# Antibody Fv design against an abalone C-type lectin domain

Target, from the C-type lectin domain family 4 member E-like protein of Haliotis rufescens: MCYKKHTDPKLWTDAKTACSAVGSYLVIINSAERNQFMYNIAADIGPFWTSGNVMGSSWRWGDNSSIAEPTFWSPGEPNDHLTEKCLTFWDLSLPNSWHAGDCYYHPMAYVCEISM

Starting Fv: VH: EVQLVESGGGLIQPGGSLRLSCAASGLTISDYRMSWVRQAPGKGLEWVSVLFPKGPTGYAGSVKGRFTISRDNSKNTLYLQMNSLRAEDTAVYYCARSKSGLIFDVWGQGTTVTVSS VL: DIQMTQSPSSLSASVGDRVTITCRASQSIFYFLNWYQQKPGKAPKLLIYAAKILESGVPSRFSGSGSGTDFTLTISSLQPEDFATYYCQQDFNRAGVTFGPGTKVDIK

Here is the predicted structure of the unmutated complex.
Amino acid sequence: MCYKKHTDPKLWTDAKTACSAVGSYLVIINSAERNQFMYNIAADIGPFWTSGNVMGSSWRWGDNSSIAEPTFWSPGEPNDHLTEKCLTFWDLSLPNSWHAGDCYYHPMAYVCEISM
Amino acid sequence: EVQLVESGGGLIQPGGSLRLSCAASGLTISDYRMSWVRQAPGKGLEWVSVLFPKGPTGYAGSVKGRFTISRDNSKNTLYLQMNSLRAEDTAVYYCARSKSGLIFDVWGQGTTVTVSS
Amino acid sequence: DIQMTQSPSSLSASVGDRVTITCRASQSIFYFLNWYQQKPGKAPKLLIYAAKILESGVPSRFSGSGSGTDFTLTISSLQPEDFATYYCQQDFNRAGVTFGPGTKVDIK
């Protein structure tokens, strides 16, 4: 996996489009090892958008795979019953680093990934 | 129209207790991170406590163990139970909504708590 | 805790003036900086979030800039309704939200 960090904040929908425009996608964090690596990115660029979302009926990654255990939601997260439908890697205190964020209100840094 | 209205402030002696209320209209408080923010006379703003929709709470160190945030969803009302009050708790207490993060986009008018002998 | 400072603590200005207020964080908060306006006897009002995004209904004469530790609120042409106290606030540390001490903008 190759990751590209983007520090110019975008809304989640714009970040998703920006990744797609270069043949990449917003990062998937589907293992403890990947979650640990995301801490190093967040320490450099701050909180960032991932591909995780609940725009449908359940939390899914950008490849439409289910977000399944292990998960790393911070206490009280996800707060996803209204507009906070997108997954941000926020808290620098591992392992519970995930927050739901408002896809259309809160611009953030973002991370694109591409298979090598 | 979205509105938050605080009540329950007053004059209390040190060591006493008060319960503040924040009645909401035009929003359902259980949908949002709801906070109390206070402002001592002539001073700046100080975050006090937060209640998450799913139940977790947070407190500023200066009030932890003495203050309890809660809500009654059937009354659409947020509460702050304040025990063991001290003179430094004297302030206007605001309730505030966060639509995202802890960005306080809706505020009540405040209620005044005065703690003195 | 992340300590927030503001400069100046107060200023006097005339209608039409360009006003600049700075906010400094004790550590990087990236862009997680919000600005509020408070008039005497009133609740604070959100102006700007994420360092530079205007909240809905806020006049375009208000702007925010900065990232990391140094942030600026600018009023391009001061209006009579802008005489108030302005607070910055970080929400990067969600377990320890902090406000700056405020900057009072008075009529000259």

The site is mostly loops. The heavy chain (HC) faces the polar stretch from Gly76 to Glu84, the light chain (LC) covers Ile45 to Pro47 and Trp90, and both reach the segment from Tyr105 to Met108. Binder residues carry an HC or LC label, and unlabelled residues belong to the target. Numbering runs sequentially along each chain rather than following an antibody scheme.

All structures and outcomes here are computed, and none has been checked by experiment. Each mutant is compared with the working design, the best one so far.

## 1. LC Phe30 and LC Tyr49

The swaps are LC phenylalanine 30 to leucine and LC tyrosine 49 to leucine. LC Phe30 rests against Ile45 and Gly46, while the framework residue LC Tyr49 lies on Tyr105 and hydrogen-bonds to its backbone.

The calculation strongly disfavors the pair, and the starting design stays. No reliable binding mode emerges, so new contacts cannot be described. Losing two aromatic rings may be the cause, but the swaps cannot be judged separately.

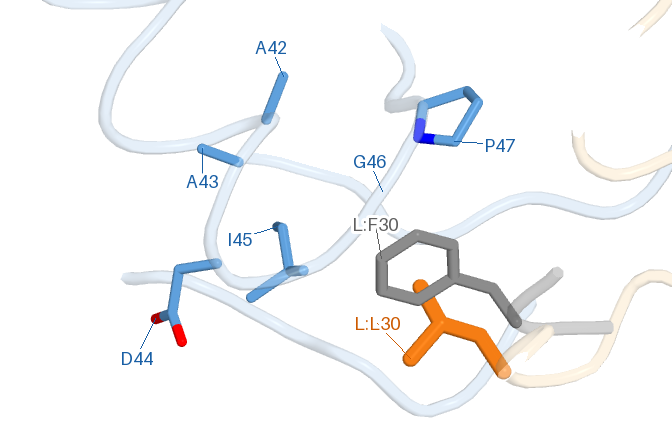
LC phenylalanine 30 to leucine near Ile45, Gly46 and Pro47, with the old side chain gray, the new one orange and target residues blue. In every panel, a dashed line is a polar contact in that particular model; the text counts only contacts that most of the models share.

## 2. HC Lys99 and LC Tyr31

This mutant takes HC lysine 99 to proline and LC tyrosine 31 to asparagine. HC Lys99 leans on Tyr105. LC Tyr31 touches Pro9 and Met108 and hydrogen-bonds to the Ala109 backbone.

The modelled interface improves, and both swaps enter the working design. HC Pro99 keeps the Tyr105 contact, and LC Asn31 bonds to the Pro107 backbone. HC Ile103 gains Tyr105 and LC Ala50 gains His106, although HC Ser100 and LC Glu55 lose hydrogen bonds and LC Arg94 stops packing against His99. A closer fit around Tyr105 to Pro107 may outweigh these losses, with either swap responsible.

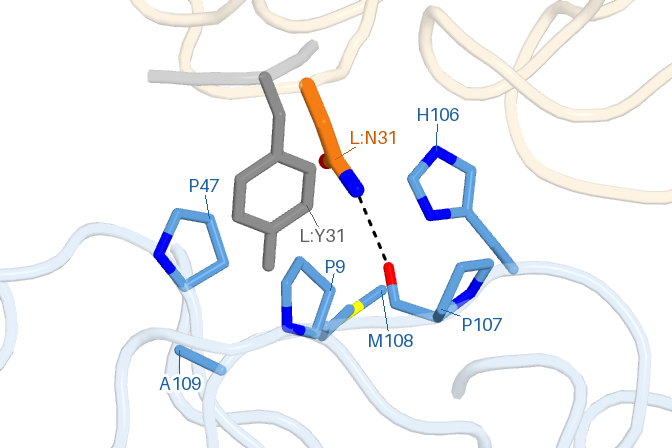
LC tyrosine 31 to asparagine, with Pro9, Pro107, Met108 and Ala109.

## 3. HC Gly101 and LC Ala50

Here the swaps are HC glycine 101 to serine and LC alanine 50 to isoleucine. HC Gly101 only grazes Glu84, and LC Ala50 sits against His106 and Pro107.

Predicted affinity decreases, so neither is kept. HC Ser101 just brushes Trp90 and His106, and LC Ile50 finds no new partner. HC Ser100 and LC Arg94 recover contacts, but LC Asn31 loses its backbone bond and LC Phe32 loses Met108. The branched isoleucine may crowd its neighbors, though the serine could also contribute.

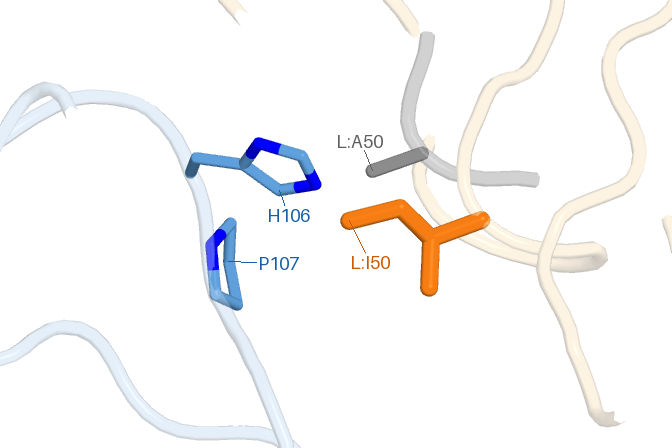
LC alanine 50 to isoleucine, beside His106 and Pro107.

## 4. HC Tyr32 and LC Phe32

The mutant combines HC tyrosine 32 to phenylalanine with LC phenylalanine 32 to tyrosine. HC Tyr32 has no consistent partner in the working design, whereas LC Phe32 nestles among Pro47, Trp90, His106 and Met108.

This combination is predicted to be strongly deleterious and is dropped. Both positions keep the same contacts, which leaves the result unexplained. One possibility is that the hydroxyl of LC Tyr32 is buried in a largely nonpolar pocket without a hydrogen-bond partner.

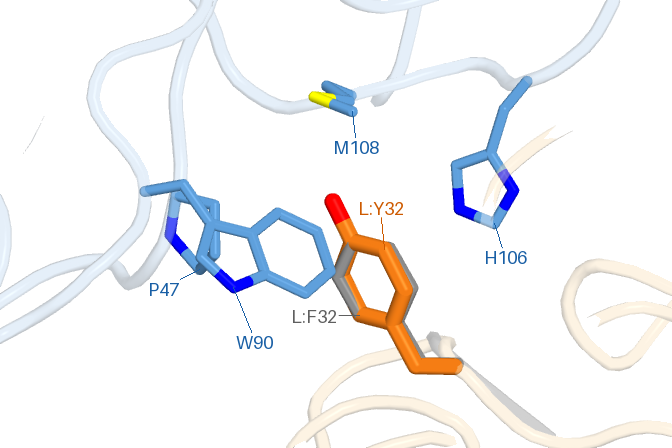
LC phenylalanine 32 to tyrosine, among Pro47, Trp90, His106 and Met108.

## 5. LC Phe30 and LC Tyr49

The swaps are LC phenylalanine 30 to isoleucine and LC tyrosine 49 to aspartate. The old rings cover Ile45 to Pro47 and Tyr105, respectively.

The modelled interface deteriorates sharply, and the working design stands. As in mutant 1, the Fv cannot be placed with confidence. At least one of these rings probably matters, since flat aromatic faces cover surfaces that smaller side chains leave exposed.

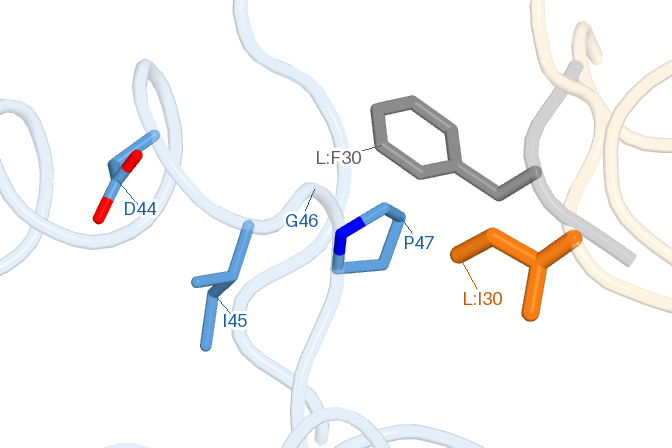
LC phenylalanine 30 to isoleucine, next to Ile45, Gly46 and Pro47.

## 6. LC Phe92

The single swap is LC phenylalanine 92 to tyrosine, in the third light-chain binding loop. The old ring contacts Pro47.

It is predicted to stabilize the complex and is carried forward. LC Tyr92 retains Pro47, adds Trp90, Asp91 and Leu92, and hydrogen-bonds to Asp91. The hydroxyl likely pays off because a polar partner lies within reach and helps seat the ring.

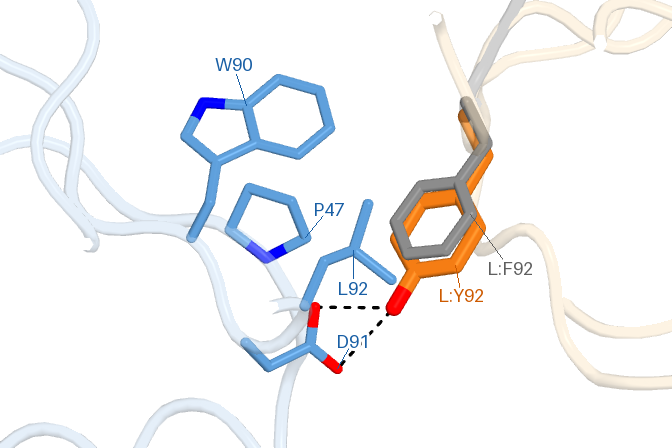
LC phenylalanine 92 to tyrosine, with Pro47, Trp90, Asp91 and Leu92.

## 7. LC Arg94

This mutant changes LC arginine 94 to serine. The arginine lies against Trp90.

The swap is disfavored by the calculation, so arginine stays. LC Ser94 makes no lasting contact, and LC Tyr92 no longer packs against Asp91. Serine is probably too short to replace a long side chain whose flat, charged tip suits a tryptophan ring.

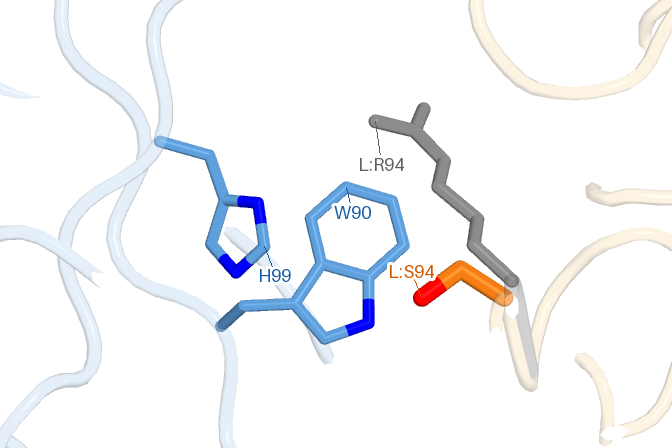
LC arginine 94 to serine, near Trp90 and His99.

## 8. HC Arg33 and LC Asn31

The swaps are HC arginine 33 to asparagine and LC asparagine 31 to serine. HC Arg33 forms salt bridges with Glu77 and Glu84, and LC Asn31 bonds to the Pro107 backbone.

The pair is predicted to destabilize the complex and is set aside. HC Asn33 hydrogen-bonds to Asn79, LC Ser31 loses steady contact, and LC Ala50 comes away from His106. One neutral hydrogen bond seems poor compensation for the lost charge pairing and backbone bond.

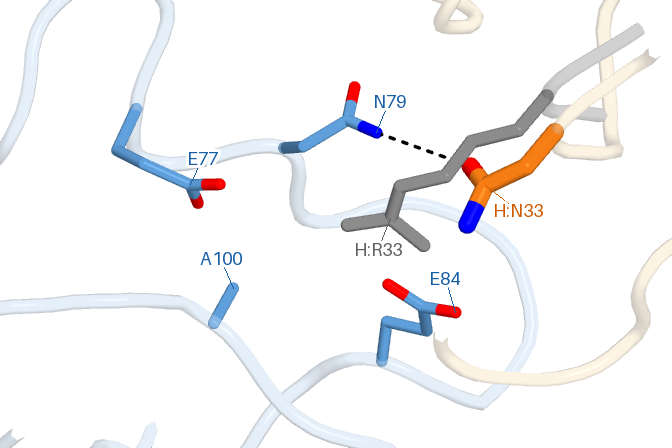
HC arginine 33 to asparagine, with Glu77, Asn79 and Glu84.

## 9. HC Gly101 and LC Phe30

This mutant pairs HC glycine 101 to leucine with LC phenylalanine 30 to tyrosine. HC Gly101 scarcely reaches Glu84, and LC Phe30 spans Ile45, Gly46 and Pro47.

Predicted affinity increases, and the working design takes both swaps. HC Leu101 presses against Trp90 and His106, while LC Tyr30 keeps the ring contacts and adds a hydrogen bond to Asp91. LC Arg94 packs against and bonds to His99, though HC Arg33 loses Glu77. Filling the space beside Trp90 and adding a polar contact are both plausible sources of the gain.

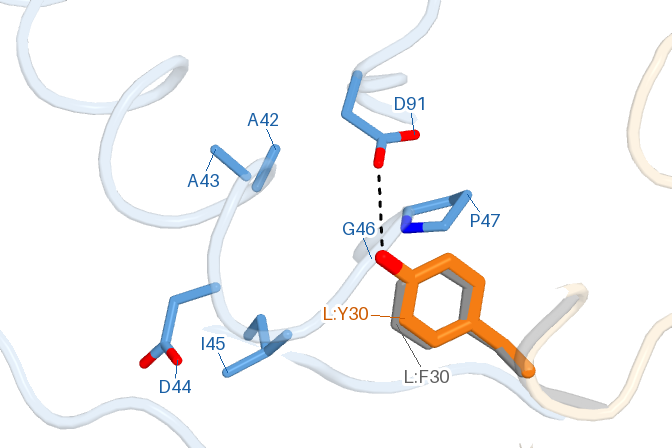
LC phenylalanine 30 to tyrosine, with Ile45, Gly46, Pro47 and Asp91.

## 10. HC Arg33 and LC Tyr30

The swaps are HC arginine 33 to lysine and LC tyrosine 30 to phenylalanine. HC Arg33 pairs with Glu84, and LC Tyr30 covers Ile45 to Pro47 while bonding to Asp91.

Together they are predicted to be neutral, and the working design is unchanged. HC Lys33 preserves the salt bridge. LC Phe30 keeps the packing without the hydrogen bond, and LC Asn93 picks up Leu92. The charge and the ring appear to be what count. This hints that HC Leu101 helped in mutant 9, but the lysine swap prevents a clean comparison.

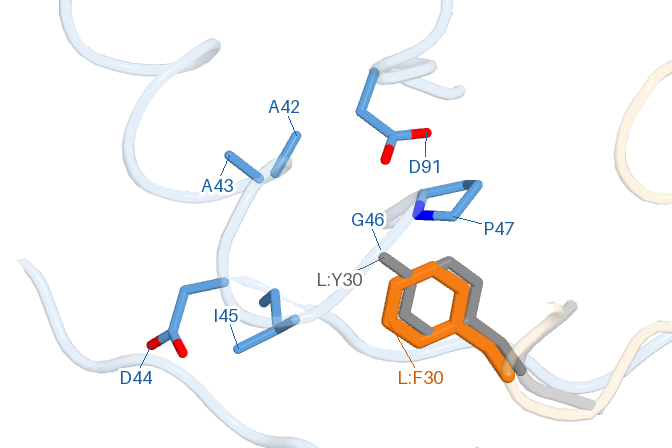
LC tyrosine 30 to phenylalanine, with Ile45, Gly46, Pro47 and Asp91.

## 11. LC Phe32

The swap is LC phenylalanine 32 to histidine, in the pocket lined by Pro47, Trp90, His106 and Met108.

A large drop in predicted affinity follows, and phenylalanine is retained. LC His32 touches the same residues and HC Leu101 gains Met108, so the contacts alone do not account for it. Burying a polar ring here is probably costly, consistent with mutant 4.

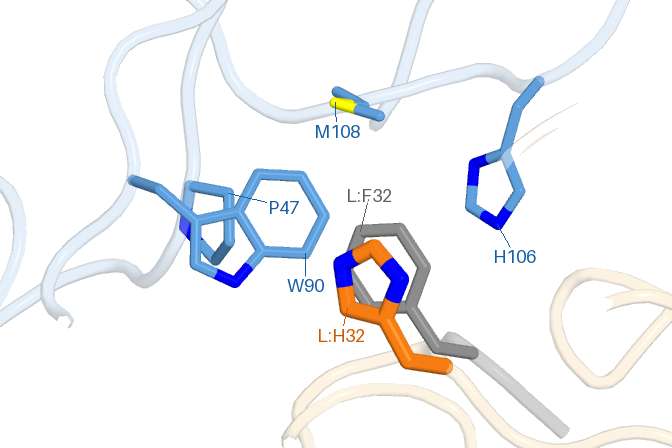
LC phenylalanine 32 to histidine, among Pro47, Trp90, His106 and Met108.

## 12. LC Phe32

This mutant takes LC phenylalanine 32 to valine, replacing the ring that contacts Pro47, Trp90, His106 and Met108.

The modelled interface deteriorates greatly, and the swap is discarded. LC Val32 reaches only Trp90. Taken with the tyrosine and histidine results, this suggests that the pocket needs a side chain that is both large and nonpolar.

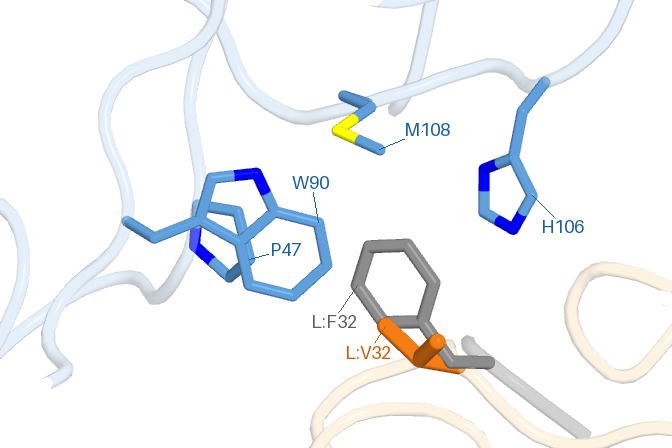
LC phenylalanine 32 to valine, with Pro47, Trp90, His106 and Met108.

## 13. HC Asp31 and LC Ile53

The swaps are HC aspartate 31 to lysine and LC isoleucine 53 to valine. HC Asp31 touches Leu82, and LC Ile53 touches Pro107.

The mutant is predicted to be deleterious and is not adopted. HC Lys31 trades the Leu82 contact for a bond from its own backbone to His81, while LC Val53 still meets Pro107. HC Arg33 regains Glu77, but HC Lys54 loses its salt bridge to Asp80. That loss or thinner packing on Pro107 could be responsible.

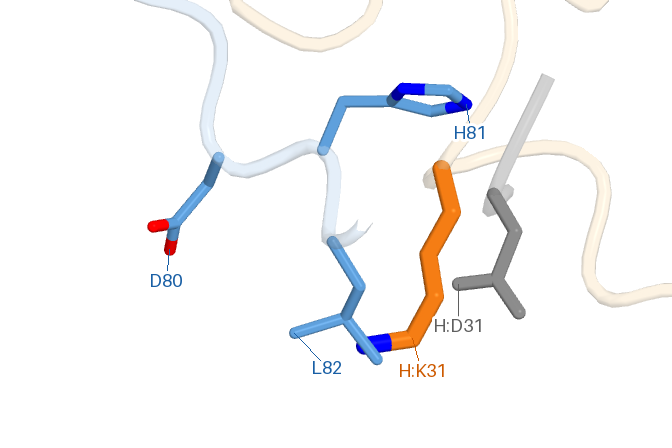
HC aspartate 31 to lysine, near Asp80, His81 and Leu82.

## 14. HC Phe52

The swap is HC phenylalanine 52 to leucine. The ring rests on Asn79.

The predicted effect is neutral, so the working design stays. HC Leu52 also rests on Asn79, though HC Lys54 loses its bond to the Pro78 backbone. Nonpolar bulk seems sufficient here, with or without a ring.

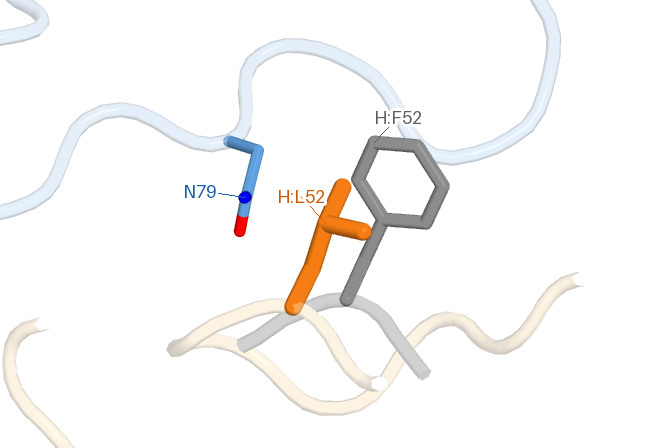
HC phenylalanine 52 to leucine, beside Asn79.

## Final design

The best design is mutant 9, which carries HC Pro99, HC Leu101, LC Tyr30, LC Asn31 and LC Tyr92. The calculation favors it far above the starting Fv and models its interface with confidence.

Final sequence: VH: EVQLVESGGGLIQPGGSLRLSCAASGLTISDYRMSWVRQAPGKGLEWVSVLFPKGPTGYAGSVKGRFTISRDNSKNTLYLQMNSLRAEDTAVYYCARSPSLLIFDVWGQGTTVTVSS VL: DIQMTQSPSSLSASVGDRVTITCRASQSIYNFLNWYQQKPGKAPKLLIYAAKILESGVPSRFSGSGSGTDFTLTISSLQPEDFATYYCQQDYNRAGVTFGPGTKVDIK

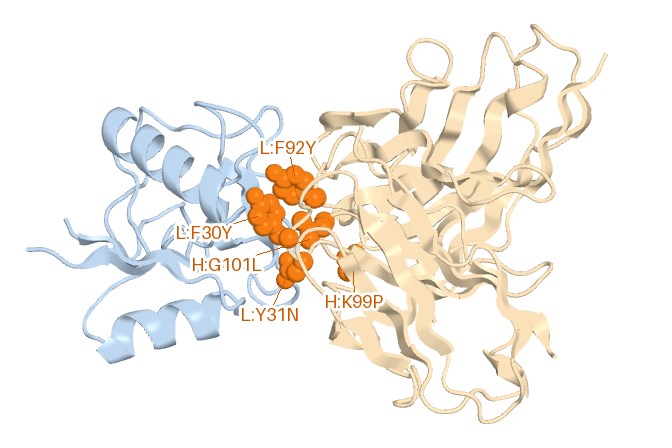
The whole final complex, with the target pale blue, the binder pale orange and side chains that differ from the start as orange spheres.

## What this target wants

The predictions favor an aromatic core around Pro47, Trp90 and His106. LC Phe32 is the clearest requirement, with HC Leu101 packing alongside it. LC Tyr92 supplies a ring and a hydrogen bond to Asp91, and the long LC Arg94 reaches Trp90 and His99. Phenylalanine or tyrosine appears to suit LC 30, while LC Tyr49 covers Tyr105 together with HC Pro99.

On evidence from paired swaps, the calculations also favor a small residue at LC 50, asparagine at LC 31 for the Pro107 backbone, and a positive charge at HC 33 opposite Glu84. HC Lys54 pairs with Asp80, and HC 52 accepts either phenylalanine or leucine.

The changes to avoid, by these predictions, are a polar or small side chain at LC 32, a short one at LC 94, and removing the rings at LC 30 and LC 49 together.